The target was small ribosomal subunit protein uS9, from Archaea: MSQTLSDKIKIVVSSGKRKTSIARAVIKPGIGRVWINNVPVEFIQFELAKMKILEPLLLIGDLAKTVDIRVNVHGGGYMSQAEAVRIAIARGLVEFFNSDEVKSLFKEYDRHMLSGDPRQTEPKKWGRYSARRRWQKSYR

The starting nanobody, numbered sequentially along its chain, was: EVQLVESGGGLVQAGGSLRLSCVASGIDAWTDPGAWYRQPPGNERDWVATIADGRIWYADSVKGRFTVSRDNAKNTLYLQMNSLEPEDTATYYCWDSEYEIWGQGTLVTVSS

Co-folded model of the target and the binder:
């Protein structure tokens, strides 16, 4: 019976990582509500982080009003968490809609929006570890 | 009370066409995003297309073959399905985002 199968609505689980921040998003049909660690995104206090998180939603416009998104994120600071969340959301939206148009919008906006490709994102490169001295020099 | 009722499903041969309708009742004007989903037998309900504020988005699997339109005078969302393939066999559902409601579904069977 087709109505008893309505419980099999597509749900997408995606992940994003930035530095030590790890985000996992769950996307399903909805009305455009977004929660980060159980807090509605509109209540996020740090505006820079909030805007970063909203970027993929703003890029697809009213299409975002057709899904609900729940993200759990841990580790790192506010901005690295926001970037991990942005990656998880963007990857999840591409998978949910299965749309090259959506994917292209994200890639054209920021090449790092979908940076969670299959390989590990942990840094293995040596070239940035003198960055602590550079970072401290720019810090007054 | 808001309700969505789909119609127009049936049996069609591969290469054929069908037009599905989704009539909304209990709303003044259907301007909020509307969407079509489909659920193949034994599979999950998956997104097909959305019309939102003058833009129309399609899943890659149906792009070029399916067209969404809306008739505000009749509060009706349409899905024109052309070049149907057996893989398009599914129960088709319409979805309204503001009220979070589904229609009852209309079965489309595409035979070879």
């Amino acid at each position: 019976m087709s109505q008893t199968l309505s419980d099999k609505i597509k749900i997408v689980v995606s992940s994003g990582k930035r530095k030590t921040s790890i985000a996992r998003a769950v996307i399903k049909p909805g009305i455009g509500r977004v929660w980060i660690n159980n807090v509605p995104v509109e209540f996020i206090q740090f505006e820079l982080a909030k805007m970063k998180i909203l970027e993929p939603l703003l890029l697809i416009g009213d299409l975002a009003k057709t899904v609900d998104i729940r993200v759990n994120v841990h580790g790192g600071g506010y901005m690295s968490q926001a970037e991990a969340v942005r990656i998880a959301i963007a990857r999840g939206l591409v998978e949910f809609f299965n749309s090259d148009e959506v994917k292209s919008l994200f890639k054209e906006y920021d090449r790092h929006m979908l940076s969670g490709d299959p390989r590990q994102t942990e840094p293995k490169k040596w070239g940035r570890y003198s960055a602590r001295r550079r970072w401290q020099k720019s810090y007054r | 009370e808001v309700q969505l009722v789909e119609s127009g499903g049936g049996l069609v041969q591969a290469g054929g066409s069908l037009r599905l309708s989704c009539v909304a009742s209990g709303i003044d004007a259907w301007t909020d995003p509307g969407a079509w989903y489909r659920q193949p037998p034994g599979n999950e309900r998956d997104w097909v297309a959305t019309i939102a504020d003058g833009r129309i988005w399609y899943a890659d699997s149906v792009k070029g073959r399916f067209t969404v339109s809306r008739d505000n005078a009749k509060n009706t969302l349409y899905l024109q399905m052309n070049s149907l393939e057996p893989e398009d066999t599914a129960t088709y559902y319409c979805w309204d985002s503001e009220y979070e409601i589904w229609g009852q579904g209309t079965l489309v069977t595409v035979s070879s």

All structures and changes in binding described here came from computation, not from measurement.

## Candidate 1: Position 95

The substitution was W to K at position 95, in CDR3, where tryptophan rested against target P29 and G30. Predicted affinity was much lower, and no reliable pose emerged. A flexible, charged lysine probably could not replace the broad ring on this uncharged patch.

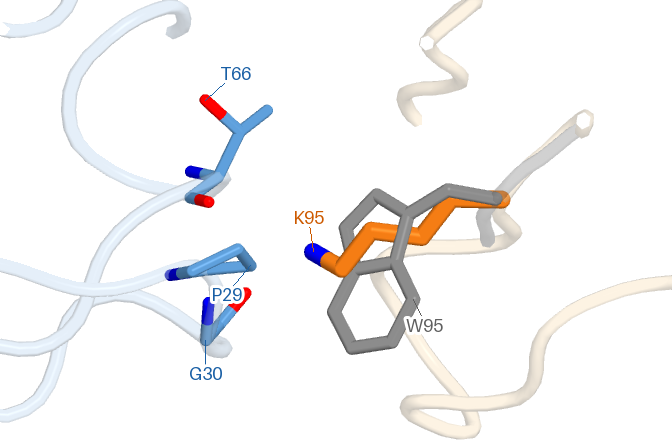
W to K at position 95, overlaid on the parent's pose near target P29, G30 and T66, with the old side chain gray, the new orange and the target blue. These views use one predicted model apiece and draw its polar contacts as dashes; the text follows the consensus of the predictions, so the two can differ.

## Candidate 2: Two loops

CDR2 received A to I at position 52 and D to S at 53, both beside target D62. CDR3 received S to Y at 97 and E to V at 100, which had touched target T66 and I31, respectively.

Predicted affinity fell. S53 hydrogen-bonded to D62, but V100 only grazed I31 and binder W95 lost target G30. Looser CDR3 packing may have outweighed the new bond.

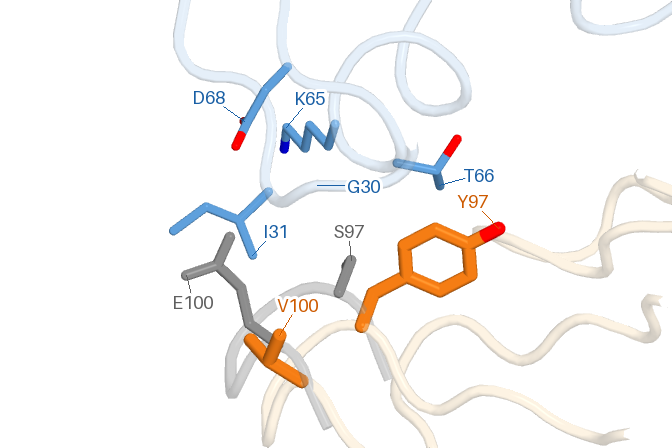
S to Y at 97 and E to V at 100, near target I31, T66 and D68.

## Candidate 3: Position 28

D became T at position 28, a CDR1 site without lasting target contact. Predicted affinity was higher, and this became the parent sequence. Threonine made no steady contact either, leaving the gain unexplained.

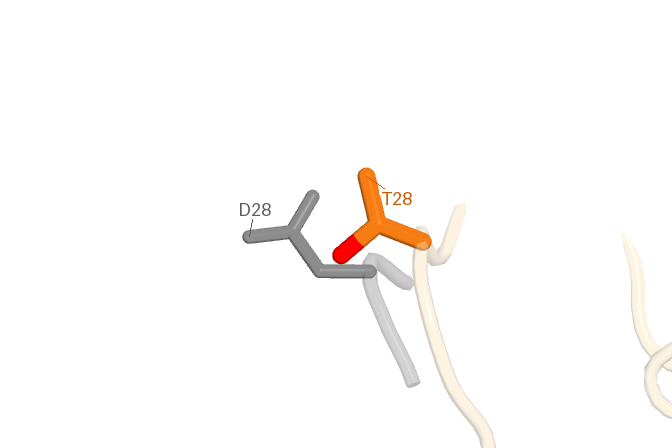
D to T at 28, with no target residue close enough to show.

## Candidate 4: Position 98

E to N at position 98 replaced a CDR3 glutamate that brushed target I31. Predicted affinity rose, and the substitution was kept. N98 had no steady partner, but binder Y93 now met target L5. Removing a charge beside a hydrophobic residue may have helped.

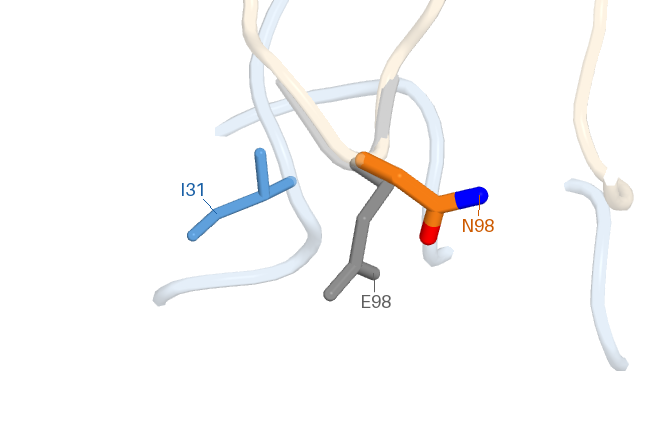
E to N at 98, near target I31.

## Candidate 5: Position 97

In the new parent sequence, binder S97 hydrogen-bonded to the backbone of target G30. Changing S to T at position 97 lowered predicted affinity. Threonine leaned on target I31 instead, and Y93 lost L5, apparently a poor trade in this background.

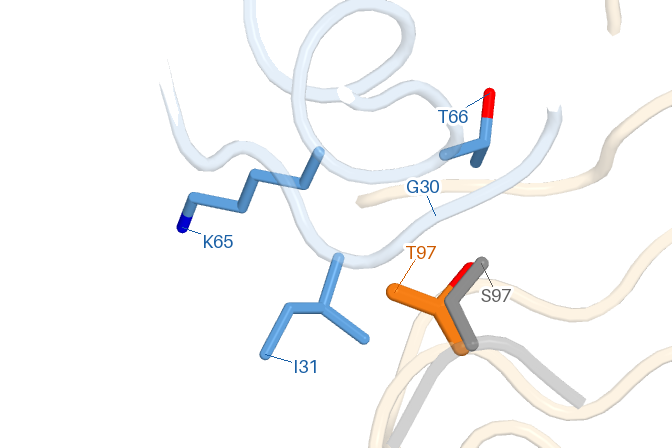
S to T at 97, near target G30, I31 and T66.

## Candidate 6: CDR1 and position 56

This candidate combined T to D at position 28, W to F at 30, T to K at 31 and I to T at 56. None of the old residues steadily touched the target.

Predicted affinity was essentially unchanged, so the parent sequence stayed. T56 grazed target E101, and binder Q39 hydrogen-bonded to target L5's backbone as Y93 lost that residue, possibly an even exchange.

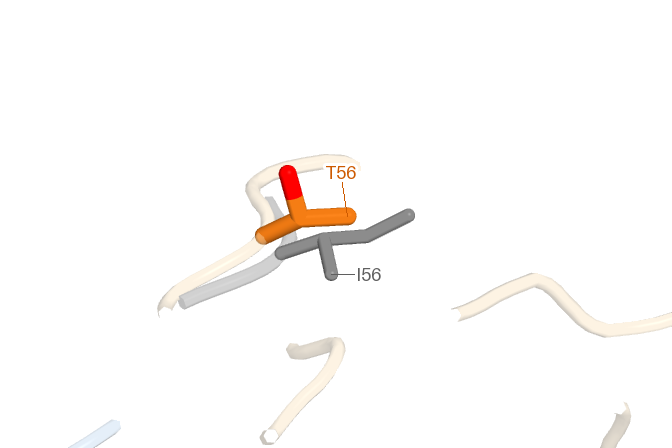
I to T at 56, with no target residue within drawing range.

## Candidate 7: Across three loops

The substitutions were P to Y at position 33, D to L at 53, W to Y at 57 and S to N at 97. Binder P33, D53 and S97 had contacted target T66, D62 and G30, respectively, while W57 lay against target I60, L63, E101, V102 and L105.

Predicted affinity dropped sharply, with no dependable pose. Shrinking W57 on that largely hydrophobic helical surface was a plausible cause, though it was not tested alone.

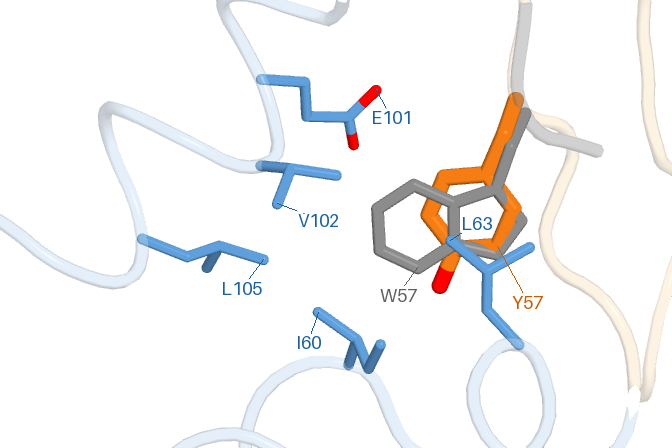
W to Y at 57, overlaid on the parent's pose near target I60, L63, V102 and L105.

## Candidate 8: Positions 33, 58, 97 and 100

P to A at position 33 and Y to R at 58 altered residues that touched target T66 and brushed S99, respectively. S to A at 97 replaced the partner of target G30, and E to D at 100 shortened a glutamate that touched target I31 and formed a salt bridge with R33.

The result was lower predicted affinity. A97 and binder W95 met T66, but A33 hardly reached it. The G30 bond and R33 bridge disappeared, as did a bridge from binder K63 to target E101. The shorter side chains probably lacked the necessary reach.

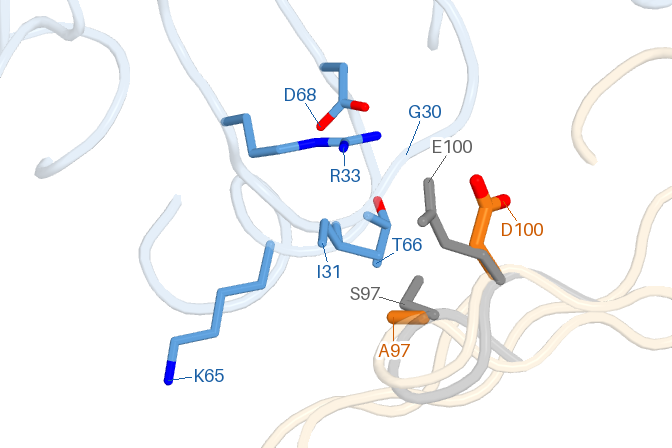
S to A at 97 and E to D at 100, near target G30, I31 and R33.

## Candidate 9: Tyrosines in CDR2

D to Y at position 53, R to Y at 55 and W to Y at 57 accompanied S to D at 97. The old residues had met target D62, bridged to E101, covered the helical patch and bonded to G30, respectively.

Predicted affinity was far lower, and the pose was uncertain. Giving up both a charge pair and the large tryptophan ring may have been too costly.

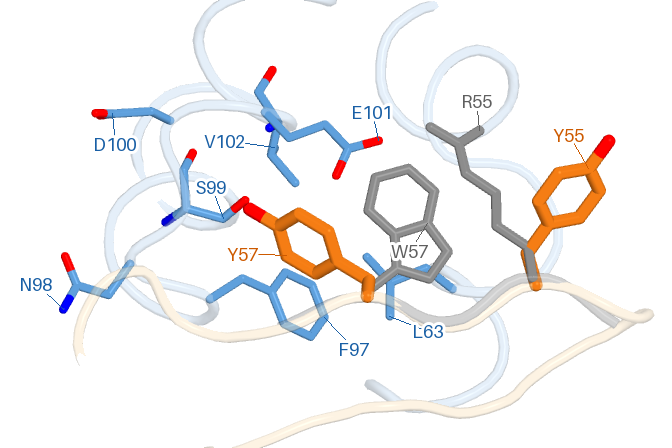
W to Y at 57 and R to Y at 55, overlaid on the parent's pose near target L63, E101 and V102.

## Candidate 10: Positions 50 to 59

Here the substitutions were T to R at position 50, A to G at 52, D to Q at 53 and A to M at 59. Binder T50 had touched target L63, A52 and D53 had touched D62, and A59 had skimmed F97 and N98.

Predicted affinity fell steeply. R50 gained a salt bridge with D62 and a hydrogen bond to target T66, but binder P33, Y37 and Y93 lost target T66, F96 and L5, respectively. Accommodating arginine may have disturbed the wider fit despite its attractive local contacts.

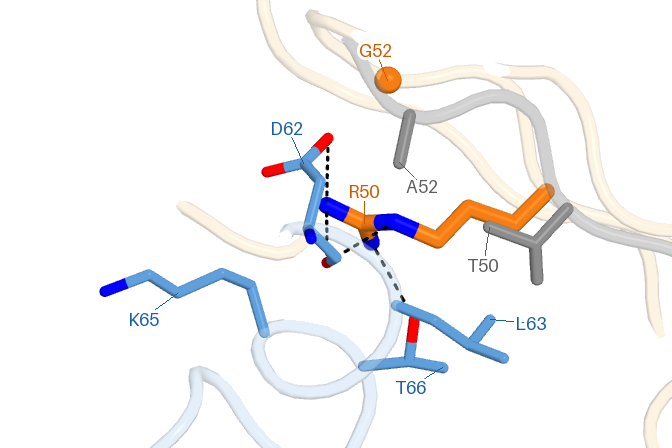
T to R at 50 and A to G at 52, near target D62, L63 and T66.

## Candidate 11: Tyrosine at 97

S to Y at position 97 alone replaced the serine bonded to target G30. Predicted affinity was much lower, without a trustworthy pose. The ring may have crowded this site, although candidate 2 had accommodated it alongside other substitutions.

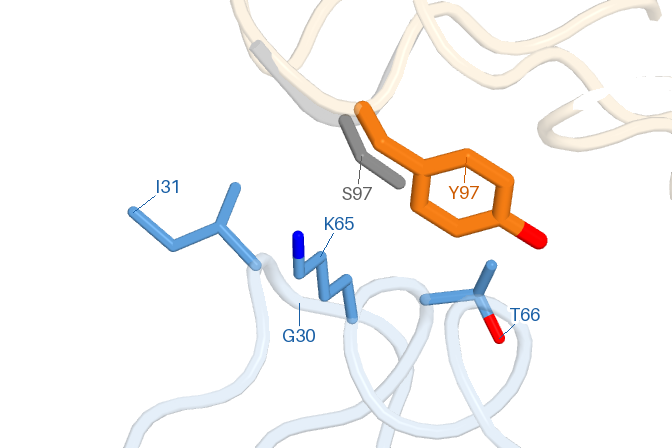
S to Y at 97, near target G30, I31 and T66.

## Candidate 12: Position 53

D to E at position 53 lengthened an acidic side chain lying against target D62. Predicted affinity declined. Glutamate kept both the contact and the like-charge pairing, so it probably relieved no repulsion, and binder Y93 lost target L5.

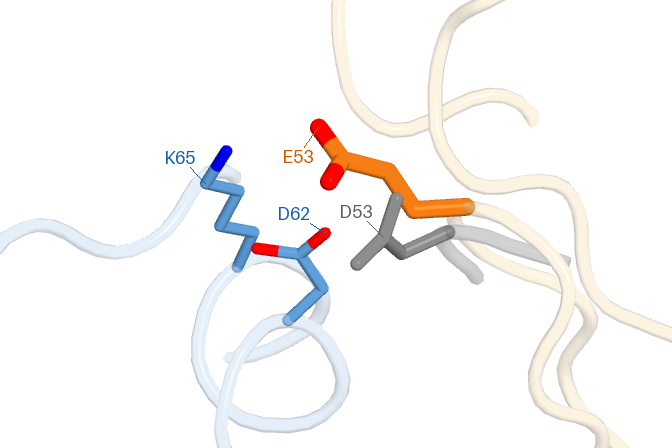
D to E at 53, near target D62 and K65.

## Candidate 13: Basic residues in CDR2

A to R at position 52 and D to H at 53 changed the neighbors of target D62. R to K at 55 changed the partner of target E101, and W to I at 57 replaced the ring on the helical patch.

A large loss of predicted affinity followed, and no pose was convincing. Isoleucine, though hydrophobic, may have covered too little surface, but the other substitutions could also have contributed.

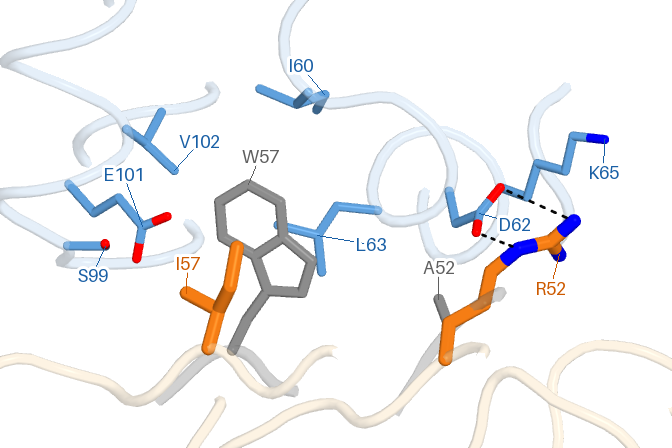
W to I at 57 and A to R at 52, overlaid on the parent's pose near target I60, D62 and L63.

## Candidate 14: Positions 33, 53, 59 and 100

P to D at position 33 and D to E at 53 altered contacts with target T66 and D62. A to V at 59 enlarged a residue skimming target F97 and N98, and E to T at 100 replaced the partner of target I31 and R33.

Predicted affinity was far lower, with the pose unresolved. Adding negative charge near D62 while removing the R33 salt bridge may have contributed.

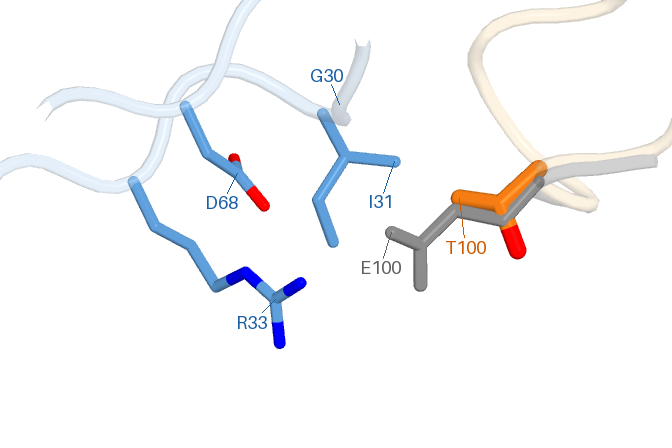
E to T at 100, near target I31, R33 and D68.

## Candidate 15: CDR2 and position 97

This candidate joined D to E at position 53, G to R at 54, I to T at 56 and S to T at 97. Binder D53 had touched target D62 and S97 had bonded to G30, while the other two had no steady partners.

Predicted affinity was higher, making this the parent sequence. E53 barely met D62, T97 rested on target T66, binder W95 took over the G30 backbone bond, and W47 reached target L63. Binder D32, however, now lay near the like-charged D62.

The substitutions at 53 and 97 had each lowered predicted affinity alone, so context evidently mattered. R54 might have offset nearby negative charge, but it made no steady contact and was never isolated.

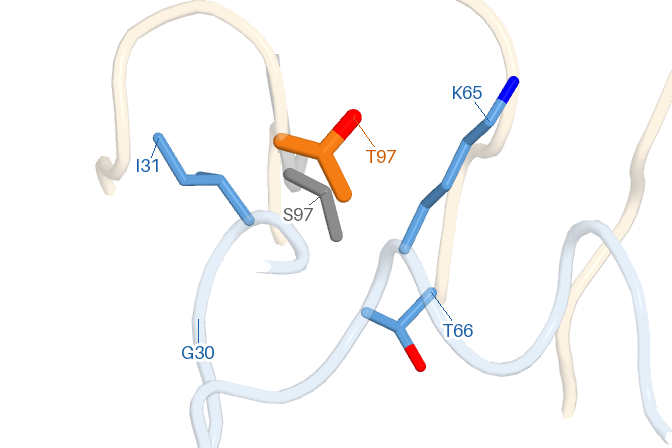
S to T at 97, near target G30, I31 and T66.

## Candidate 16: Positions 29, 34, 52 and 98

The substitutions were A to D at position 29, G to N at 34, A to G at 52 and N to R at 98. Only A52 had steadily touched the target, at D62.

Predicted affinity increased, and all four were kept. G52 only grazed D62, binder E53 made a backbone hydrogen bond with it, and P33 shifted onto it from target T66. Binder D32 no longer sat close to D62, though E53 did. The loops may have settled better around this aspartate, but no single substitution could be credited.

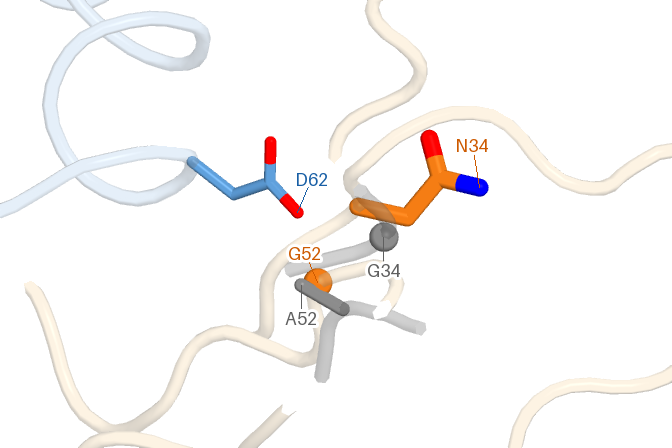
A to G at 52 and G to N at 34, near target D62.

## What the predictions favor

Candidate 16 was the best overall, with a confidently modelled interface and much higher predicted affinity than the starting nanobody.

Its sequence was: EVQLVESGGGLVQAGGSLRLSCVASGITDWTDPNAWYRQPPGNERDWVATIGERRTWYADSVKGRFTVSRDNAKNTLYLQMNSLEPEDTATYYCWDTRYEIWGQGTLVTVSS

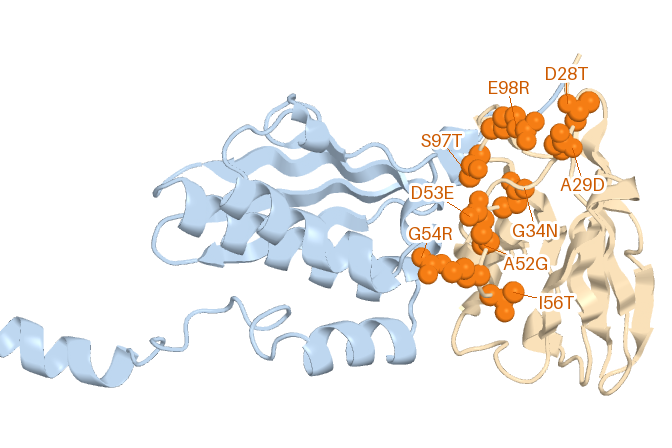
The final complex, with the target pale blue, the binder pale orange and side chains differing from the start as orange spheres.

The predictions favored large aromatic side chains on the target's hydrophobic patches: binder W95 on P29 and G30, and W57 on I60, L63, V102 and L105. Framework Y37, W47 and W102 added packing, while R45 and D60 supplied backbone hydrogen bonds, although none of these was varied.

The best design paired binder D46 with target K10, R55 and K63 with target E101, and E100 with target R33. It kept compact residues at binder positions 33, 50, 52 and 97, along the target's D62 to T66 stretch.

The predictions argued against replacing W95 with lysine or putting tyrosine at 97, and every combination that replaced W57 or E100, or enlarged residue 50 or 52, fared worse. Many retained substitutions made no steady target contact, so the modelled gains seemed to come from adjusting the loops around a preserved core.